Target, the quinol monooxygenase YgiN from Eubacteriales: MIIDLIKFTAKTDCIDSAIRAMKTQTAQNRRDEGCLMSHVFQSGRNPAELYMLLGWENREALEKHLAAPHDAEFRADMDDKIAGPPEFFDWTQLV

Starting binder, a nanobody of 117 residues: EVQLVESGGGLVQPGGSLRLSCVGSGRTYRSYYMGWYRQAPGQEPEFLARINYFGKTTYADSVKGRFTISRDLAKSTVYLQMDYLKPEDTAVYYCNAYNAITGDEAWGQGTQVTVSS

The two are predicted to dock like this:
């Protein structure tokens, strides 16, 4: 499984709209071929810090997702809601 | 970290078009702002265009309306479409990747573009 963890830092006045966009994207991700999991988390310490956790069967499934129209729509929707660049984490699942 | 390979340079007549490609590699490639610069002999490097993860673009005034940057995240590739080329566009064109979180920066080796009759 390929793990994809992404941190978005929302603008202070855009937290709720960013969460709504991420919830919509999560539902669409779960319909993508080879999507094994898709979850959204909010930091309890900083409500503006939002995380998207994705699991993909293989590299091909991830690449199809990145090419999907709904992923491009999500990126366009998030652009004006996020305070800085997203942070991508290179993680390996241990258990 | 991120490695960049440009392609698509060559000789073209004035008024012609050319499309440059830059293939990136690395596990955090999507974190990087991608951009194009050029340098003519005896000149300082010139910023041309930049695109971020969200697809937001910025252009230098000198190329606005003639050059278009685009990005294909699935293919880890950024493109520079260059239209209405002029002799003064002759330069080595460089792909650049910049990570605003880590300060990491990477450059391709460059591709020559020559605009001449």

The site combines target strands bearing D4, F8 and E87 to F89, helices bearing L66, R75, M78 and D79, and the loop residues I82, P85, P86 and D90. It is a hydrophobic surface interspersed with charges. From the binder's CDR1 loop, R27 and R30 form salt bridges to target D90 and D4, respectively. The CDR2 rings Y53 and F54 lie against target R75 and P86, CDR3 residue I101 meets target P85 and E87, and framework residues L73 and A74 rest on the helices.

All structures and effects on binding described here are computed predictions, not measurements. Numbering runs sequentially along each chain and follows no antibody scheme. Every edit is to the binder, and each variant is compared with the reference, the best design so far.

## Variant 1: Y33H, F54I

Binder Y33 rests on target P85, while F54 sits among target R75, M78, D79, I82 and P86. Built into the starting design, Y33H and F54I are predicted to loosen binding. No reliable bound structure emerges. A branched isoleucine may cover the broad CDR2 site less well than a flat ring, although the two edits cannot be separated.

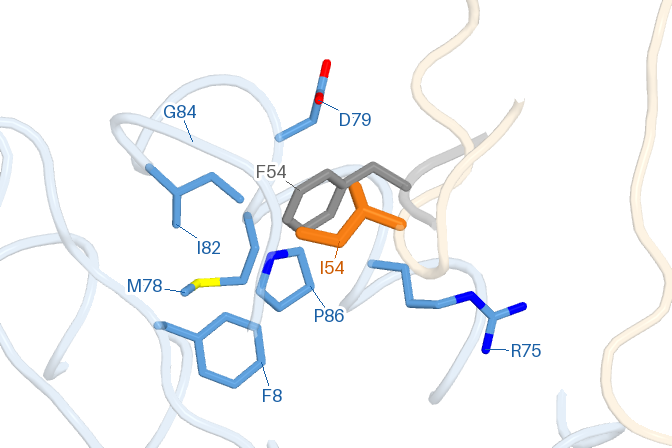
F54I among target R75, M78, D79, I82 and P86, with the old side chain gray, the new one orange and target residues blue. In every panel, a dashed line is a polar contact in that particular model; some don't hold up in repeat predictions, and the text doesn't count them.

## Variant 2: Y33F, Y53L

Y33F removes a hydroxyl from the ring beside target P85, and Y53L replaces the ring lying against target R75, P86 and F88. The computed verdict is detrimental. The binder's placement becomes uncertain. Y53L is the larger chemical change and the likelier cause, since leucine offers no aromatic face to arginine, proline or phenylalanine.

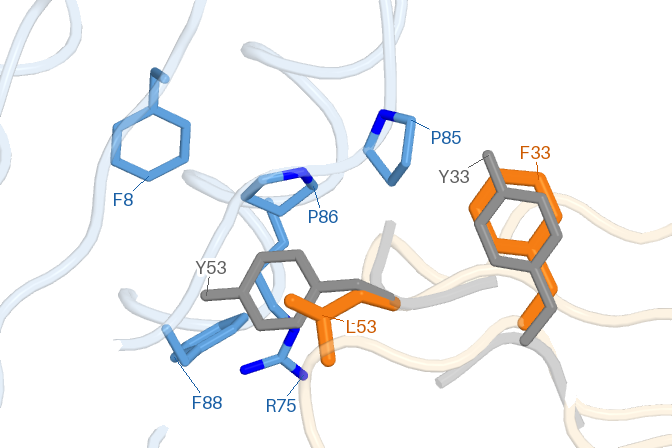
Y53L and Y33F with target F8, R75, P85, P86 and F88.

## Variant 3: R30W, F54L

Binder R30 pairs with target D4 and leans on L66 and F88, while F54 occupies the patch around target M78 and I82. Set against the reference, the R30W and F54L variant is a weaker predicted binder. Its contacts cannot be assigned. Tryptophan cannot form the salt bridge and leucine gives up a ring, so either edit could be responsible.

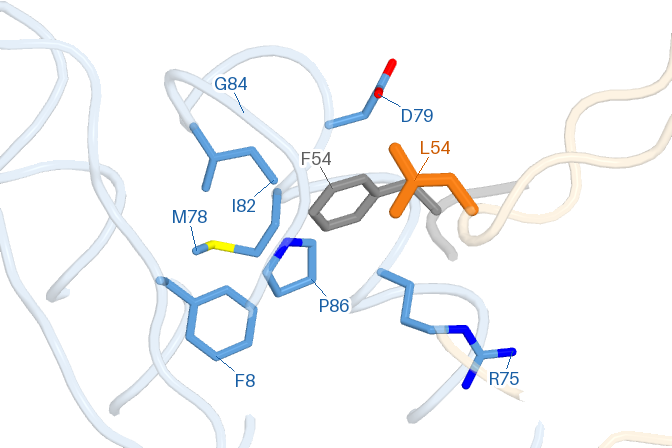
F54L among target R75, M78, D79, I82 and P86.

## Variant 4: T57A, A100G

The binder is changed by T57A, at a position with no lasting target contact, and by A100G, where a methyl group grazes target P85. What follows for predicted binding is essentially no net effect. Neither new residue holds a contact, and binder A74 loses its packing against target E63. These peripheral interactions apparently count for little, and the starting design remains the reference.

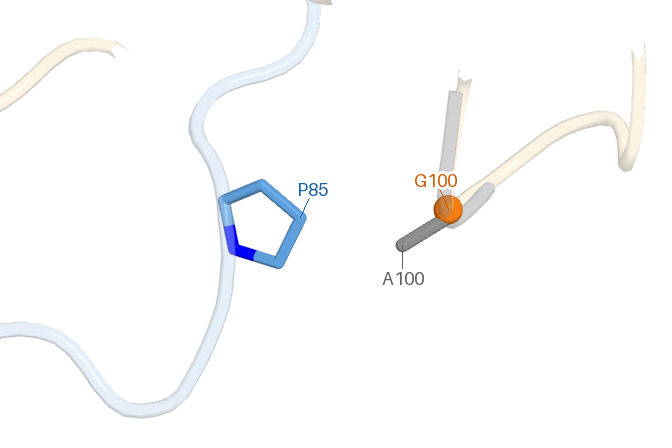
A100G beside target P85.

## Variant 5: S31F, K56Y

Binder S31 hydrogen-bonds to the backbone of target F88, and K56 just reaches target D79. With S31F and K56Y, the modelled association deteriorates. No dependable arrangement of the complex is found. A phenyl ring may be too large so close to the target backbone, and tyrosine removes a positive charge near an aspartate.

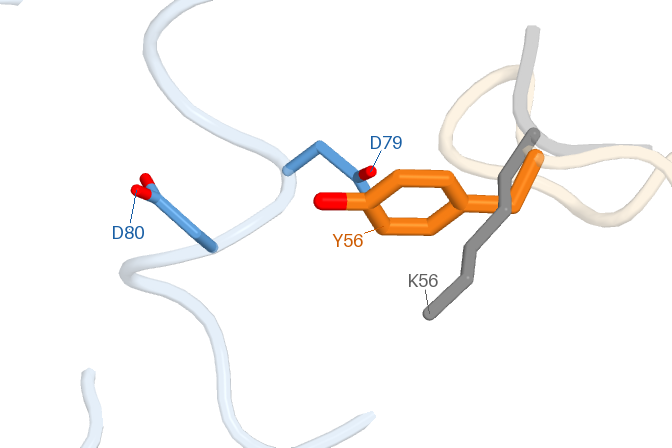
K56Y near target D79 and D80, with the variant laid onto the earlier design's pose.

## Variant 6: T28I, S31T, Y33R, A100S

Two edits face target F88, which binder T28 brushes and S31 hydrogen-bonds. The other two face target P85, which Y33 covers and A100 skims. The expectation from the model is that T28I, S31T, Y33R and A100S together weaken binding. With four changes and no trustworthy structure, the cause remains open, though crowding by a branched residue at position 31 is one possibility.

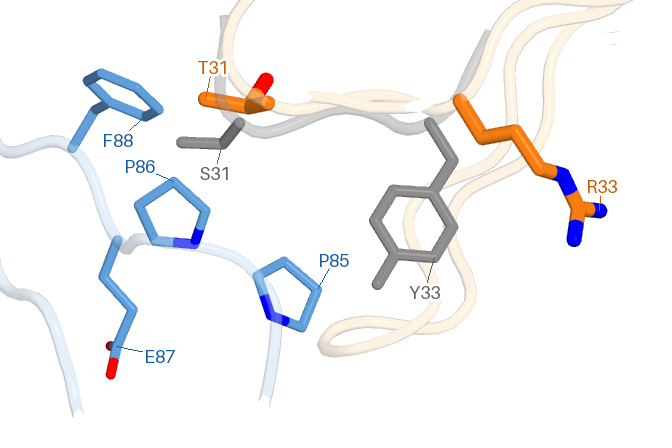
S31T and Y33R along target P85, P86, E87 and F88.

## Variant 7: T28F, N52T

Binder T28 and N52 make only glancing contact, with target F88 and D79 respectively. Introduced into the reference, T28F and N52T tighten predicted binding, and both are carried forward.

F28 now lies across target F88, F89 and D90, whereas T52 has no persistent partner. Binder S31 loses its hydrogen bond but still rests against target F88. The gain plausibly comes from a large ring reaching an aromatic stretch that threonine hardly used, although N52T may contribute. In this new reference, binder K56 and A100 sit against target D79 and P85, respectively, and F54 also reaches target F8.

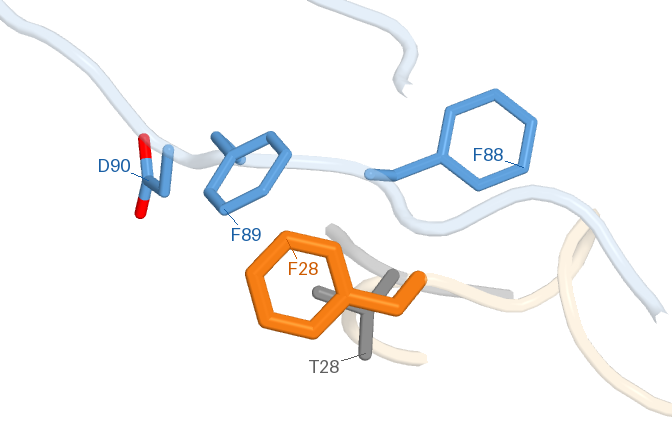
T28F beside target F88, F89 and D90.

## Variant 8: Y33F, Y53W

Y33F again alters the ring on target P85, and Y53W enlarges the one against target R75, P86 and F88. The prediction for this pair is unfavorable.

W53 keeps those partners and adds target F8, while F33 only grazes P85. Binder F54 exchanges target R75 for P85, and K56 and A100 lose their packing on target D79 and P85. The bulkier indole may win its extra contact at the cost of its neighbors' fit.

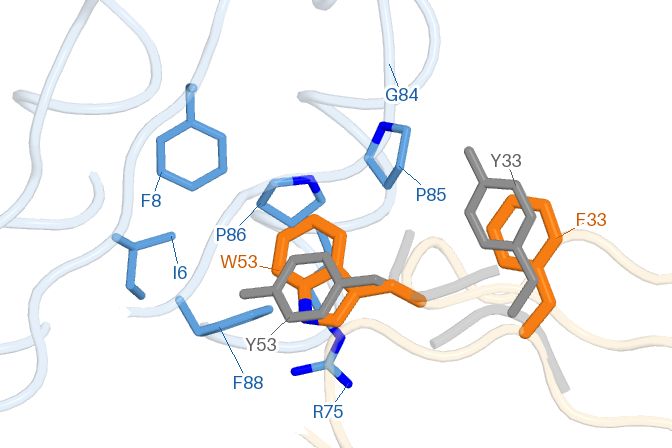
Y53W and Y33F with target F8, R75, P85, P86 and F88.

## Variant 9: S31V, F54V, K56E, I101F

These edits span all three loops. Binder S31 touches target F88, F54 fills the patch around target M78, K56 meets target D79, and I101 lies on target P85 and E87. Compared with the reference, the variant is predicted to be a far weaker binder. It adopts no clear position on the target. Valine probably underfills the F54 site, and glutamate at 56 would face a like charge, but neither effect is isolated.

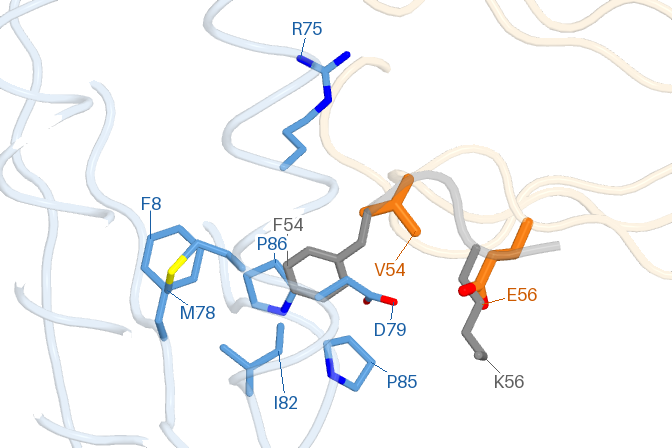
F54V and K56E near target R75, M78, D79, I82 and P86.

## Variant 10: F28I, S31D

F28I removes the ring spanning target F88 to D90, and S31D puts a charge where serine touches target F88. The computed consequence is a severe impairment of binding. The geometry is unresolved, but lost aromatic packing and the cost of stripping water from a carboxylate beside a hydrophobic residue are both reasonable explanations.

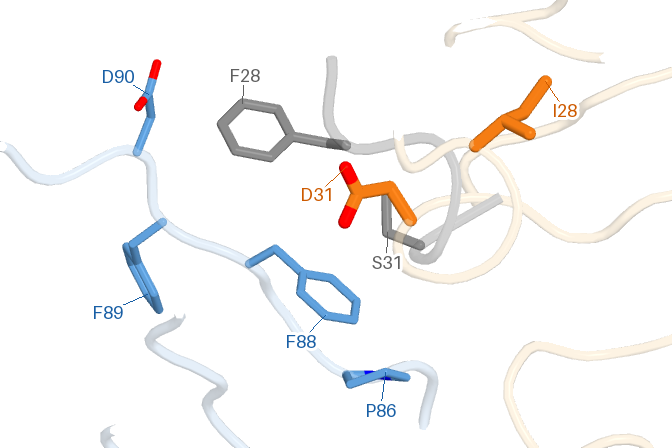
F28I and S31D near target P86, F88, F89 and D90, superimposed on the earlier design's pose.

## Variant 11: S31G, M34I, T57A, A100G

Binder S31 and A100 rest on target F88 and P85, respectively, while M34 and T57 have no regular partner on the target. With S31G, M34I, T57A and A100G, the modelled association improves, and all four edits enter the reference.

G31 lightly touches target P85, P86 and F88, G100 skims P85, and binder Y53 gains packing against target F8. Because T57A and A100G were neutral together in variant 4, S31G or M34I is the likelier source. Glycine may let the loop settle more comfortably, or isoleucine may adjust its support from within.

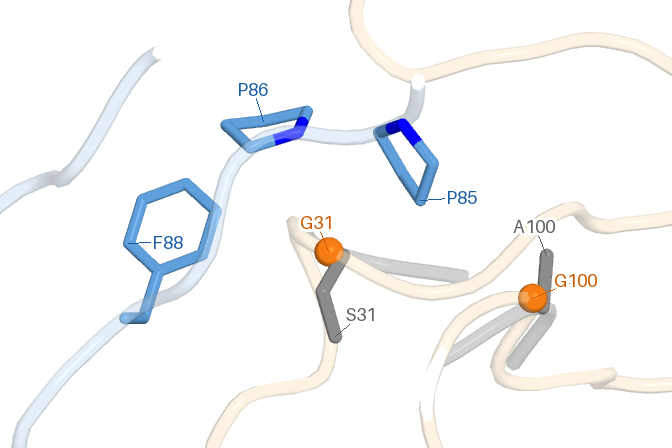
S31G and A100G with target P85, P86 and F88.

## Variant 12: F28I, G31S, A57T, I101V

G31S restores serine near target F88, and A57T restores a threonine that made no stable contact. F28I removes the ring on target F88 to D90, and I101V shortens the side chain on target P85 and E87. The set is expected to weaken binding greatly. No convincing complex forms in the model. F28I is shared with variant 10, which casts suspicion on the lost ring without proving the case.

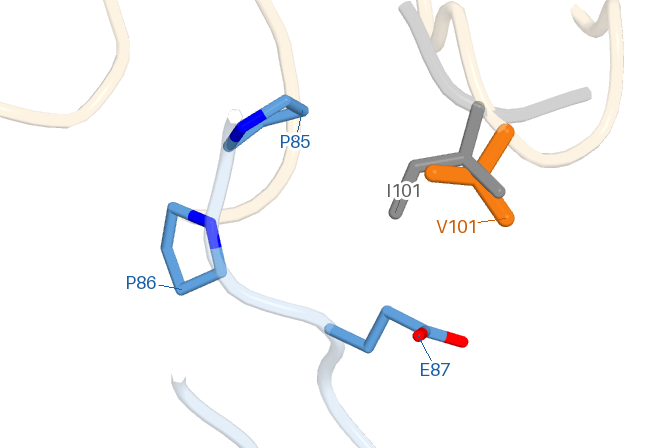
I101V beside target P85, P86 and E87, placed on the earlier design's pose.

## Variant 13: R30S, F54L

Binder R30 supplies the salt bridge to target D4 and packing on L66 and F88, while F54 contacts target F8 and the patch around M78. Made in the reference, R30S and F54L sharply loosen predicted binding. New contacts cannot be read with confidence. As in variant 3, a charge pair and a ring disappear together, suggesting that at least one is important.

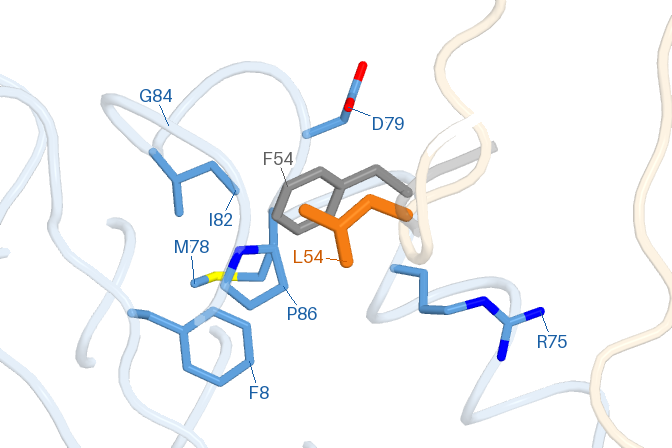
F54L with target F8, R75, M78, D79, I82 and P86.

## Variant 14: Y33K, Y53P

Y33K replaces the tyrosine on target P85, and Y53P the tyrosine engaging target F8, R75, P86 and F88. The computed verdict is strongly detrimental. The bound orientation is left undefined. Proline is the more obvious suspect, because it removes a well-surrounded ring and also constrains the CDR2 backbone next to F54.

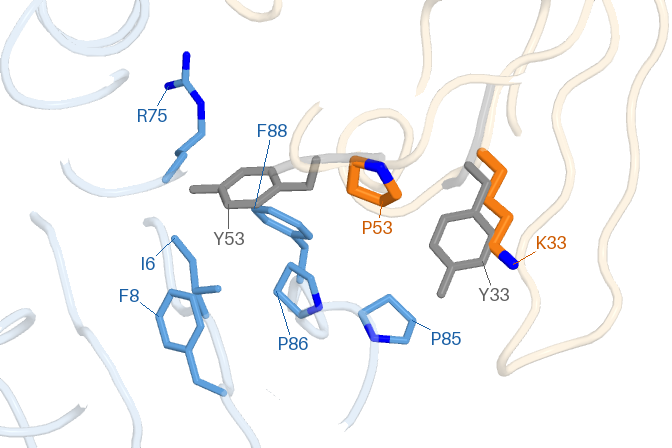
Y53P and Y33K near target F8, R75, P85, P86 and F88.

## Variant 15: Y53V, K56R

Y53V shrinks the side chain held by target F8, R75, P86 and F88, while K56R keeps a positive charge beside target D79. Against the reference, this variant is modelled as a much weaker binder. It yields no secure structure. Since lysine to arginine is conservative, the simplest inference is that valine cannot fill the tyrosine's place.

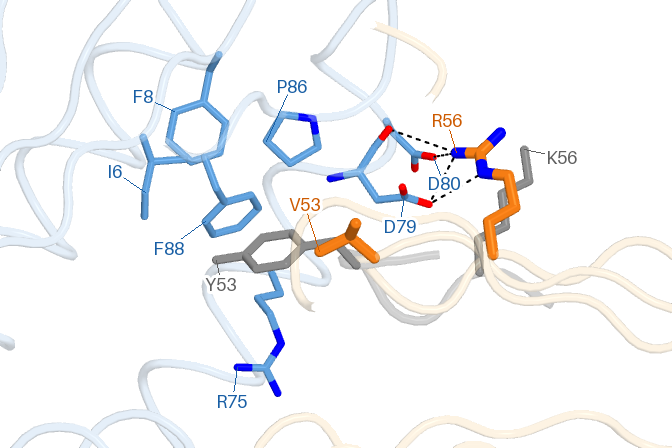
Y53V and K56R with target F8, R75, D79, P86 and F88.

## Variant 16: F28L, G31Y, F54Y, G100W

F28L removes the ring on target F88 to D90, and F54Y adds a hydroxyl to the ring near target M78 and I82. G31Y and G100W put large rings where glycines skim target P85. What follows is a large predicted loss of binding. No reliable contacts are available to explain it. Crowding at the former glycines is plausible, as is a poorer fit at either phenylalanine site.

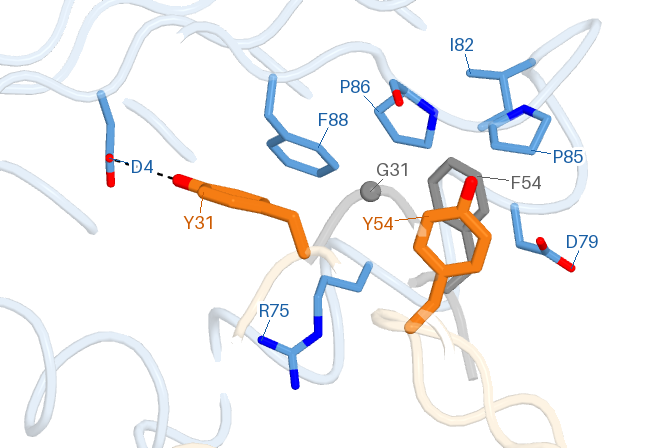
F54Y and G31Y among target D4, R75, D79, I82, P85, P86 and F88.

## Variant 17: Y53L, F54I

The adjacent binder rings Y53 and F54 share target F8, R75 and P86, and between them also cover M78, D79, I82 and F88. With Y53L and F54I, the computed association deteriorates markedly. The model cannot place the binder firmly. Both replacements are hydrophobic, so hydrophobicity alone appears insufficient here, and the size or flatness of at least one ring probably matters.

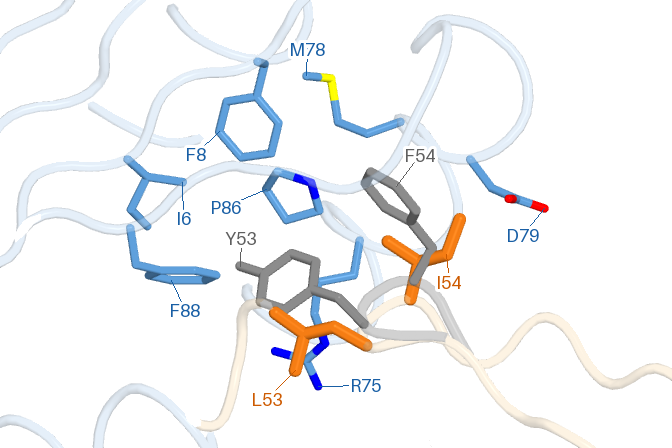
F54I and Y53L near target F8, R75, M78, P86 and F88, overlaid on the earlier design's pose.

## Variant 18: R27K, Y33S

Binder R27 forms a salt bridge with target D90, and Y33 rests on target P85. The prediction is that R27K and Y33S strengthen binding, and both are kept.

K27 preserves the salt bridge and also packs against D90, while S33 makes no sustained contact. Lysine may fit better beside binder F28, or serine may relieve crowding, but the pair does not distinguish these. The Y33 ring is evidently dispensable here, which suggests that earlier losses involving position 33 owe more to the accompanying edits or the particular replacement.

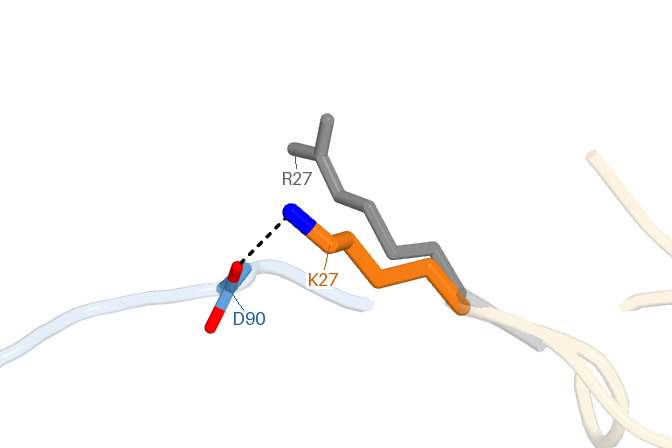
R27K beside target D90.

## The resulting design

Variant 18 is the best design overall, carrying R27K, T28F, S31G, Y33S, M34I, N52T, T57A and A100G. Its predicted binding is far better than that of the starting design, although confidence in the modelled interface is only moderate.

Final sequence: EVQLVESGGGLVQPGGSLRLSCVGSGKFYRGYSIGWYRQAPGQEPEFLARITYFGKATYADSVKGRFTISRDLAKSTVYLQMDYLKPEDTAVYYCNAYNGITGDEAWGQGTQVTVSS

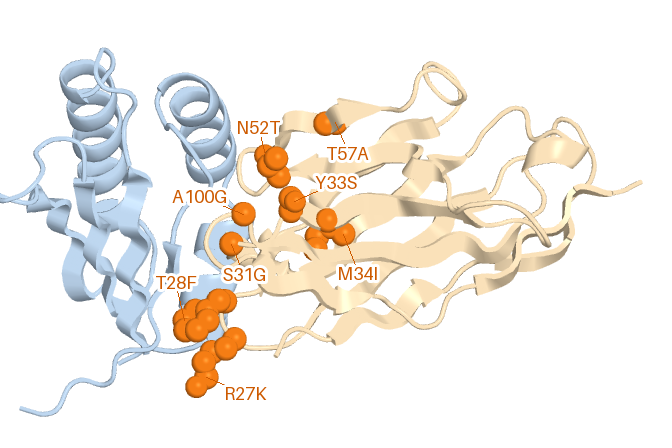
The whole final complex, with the target pale blue, the binder pale orange and side chains that differ from the start as orange spheres.

## What the target asks of a binder

The predictions favor aromatic side chains in two places. Binder Y53 and F54 cover the surface around target F8, R75, M78, I82 and P86, and binder F28 lies along target F88 to D90. Around these rings, positive side chains meet target aspartates: K27 pairs with D90, R30 pairs with D4, and K56 rests against D79. Binder I101 adds aliphatic packing on target P85 and E87, while framework L73 and A74 lean on the helices. Positions 31, 33 and 100 can stay small, with glycine, serine and glycine in the favored design.

The predictions disfavor aliphatic replacements for the three rings, a larger ring at 53, bulk or negative charge at 31, and removal of the positive charges at 30 and 56. Each of these changes was made alongside others, so the cautions rest on combined edits, and the best supported is to keep the Y53 and F54 pair intact.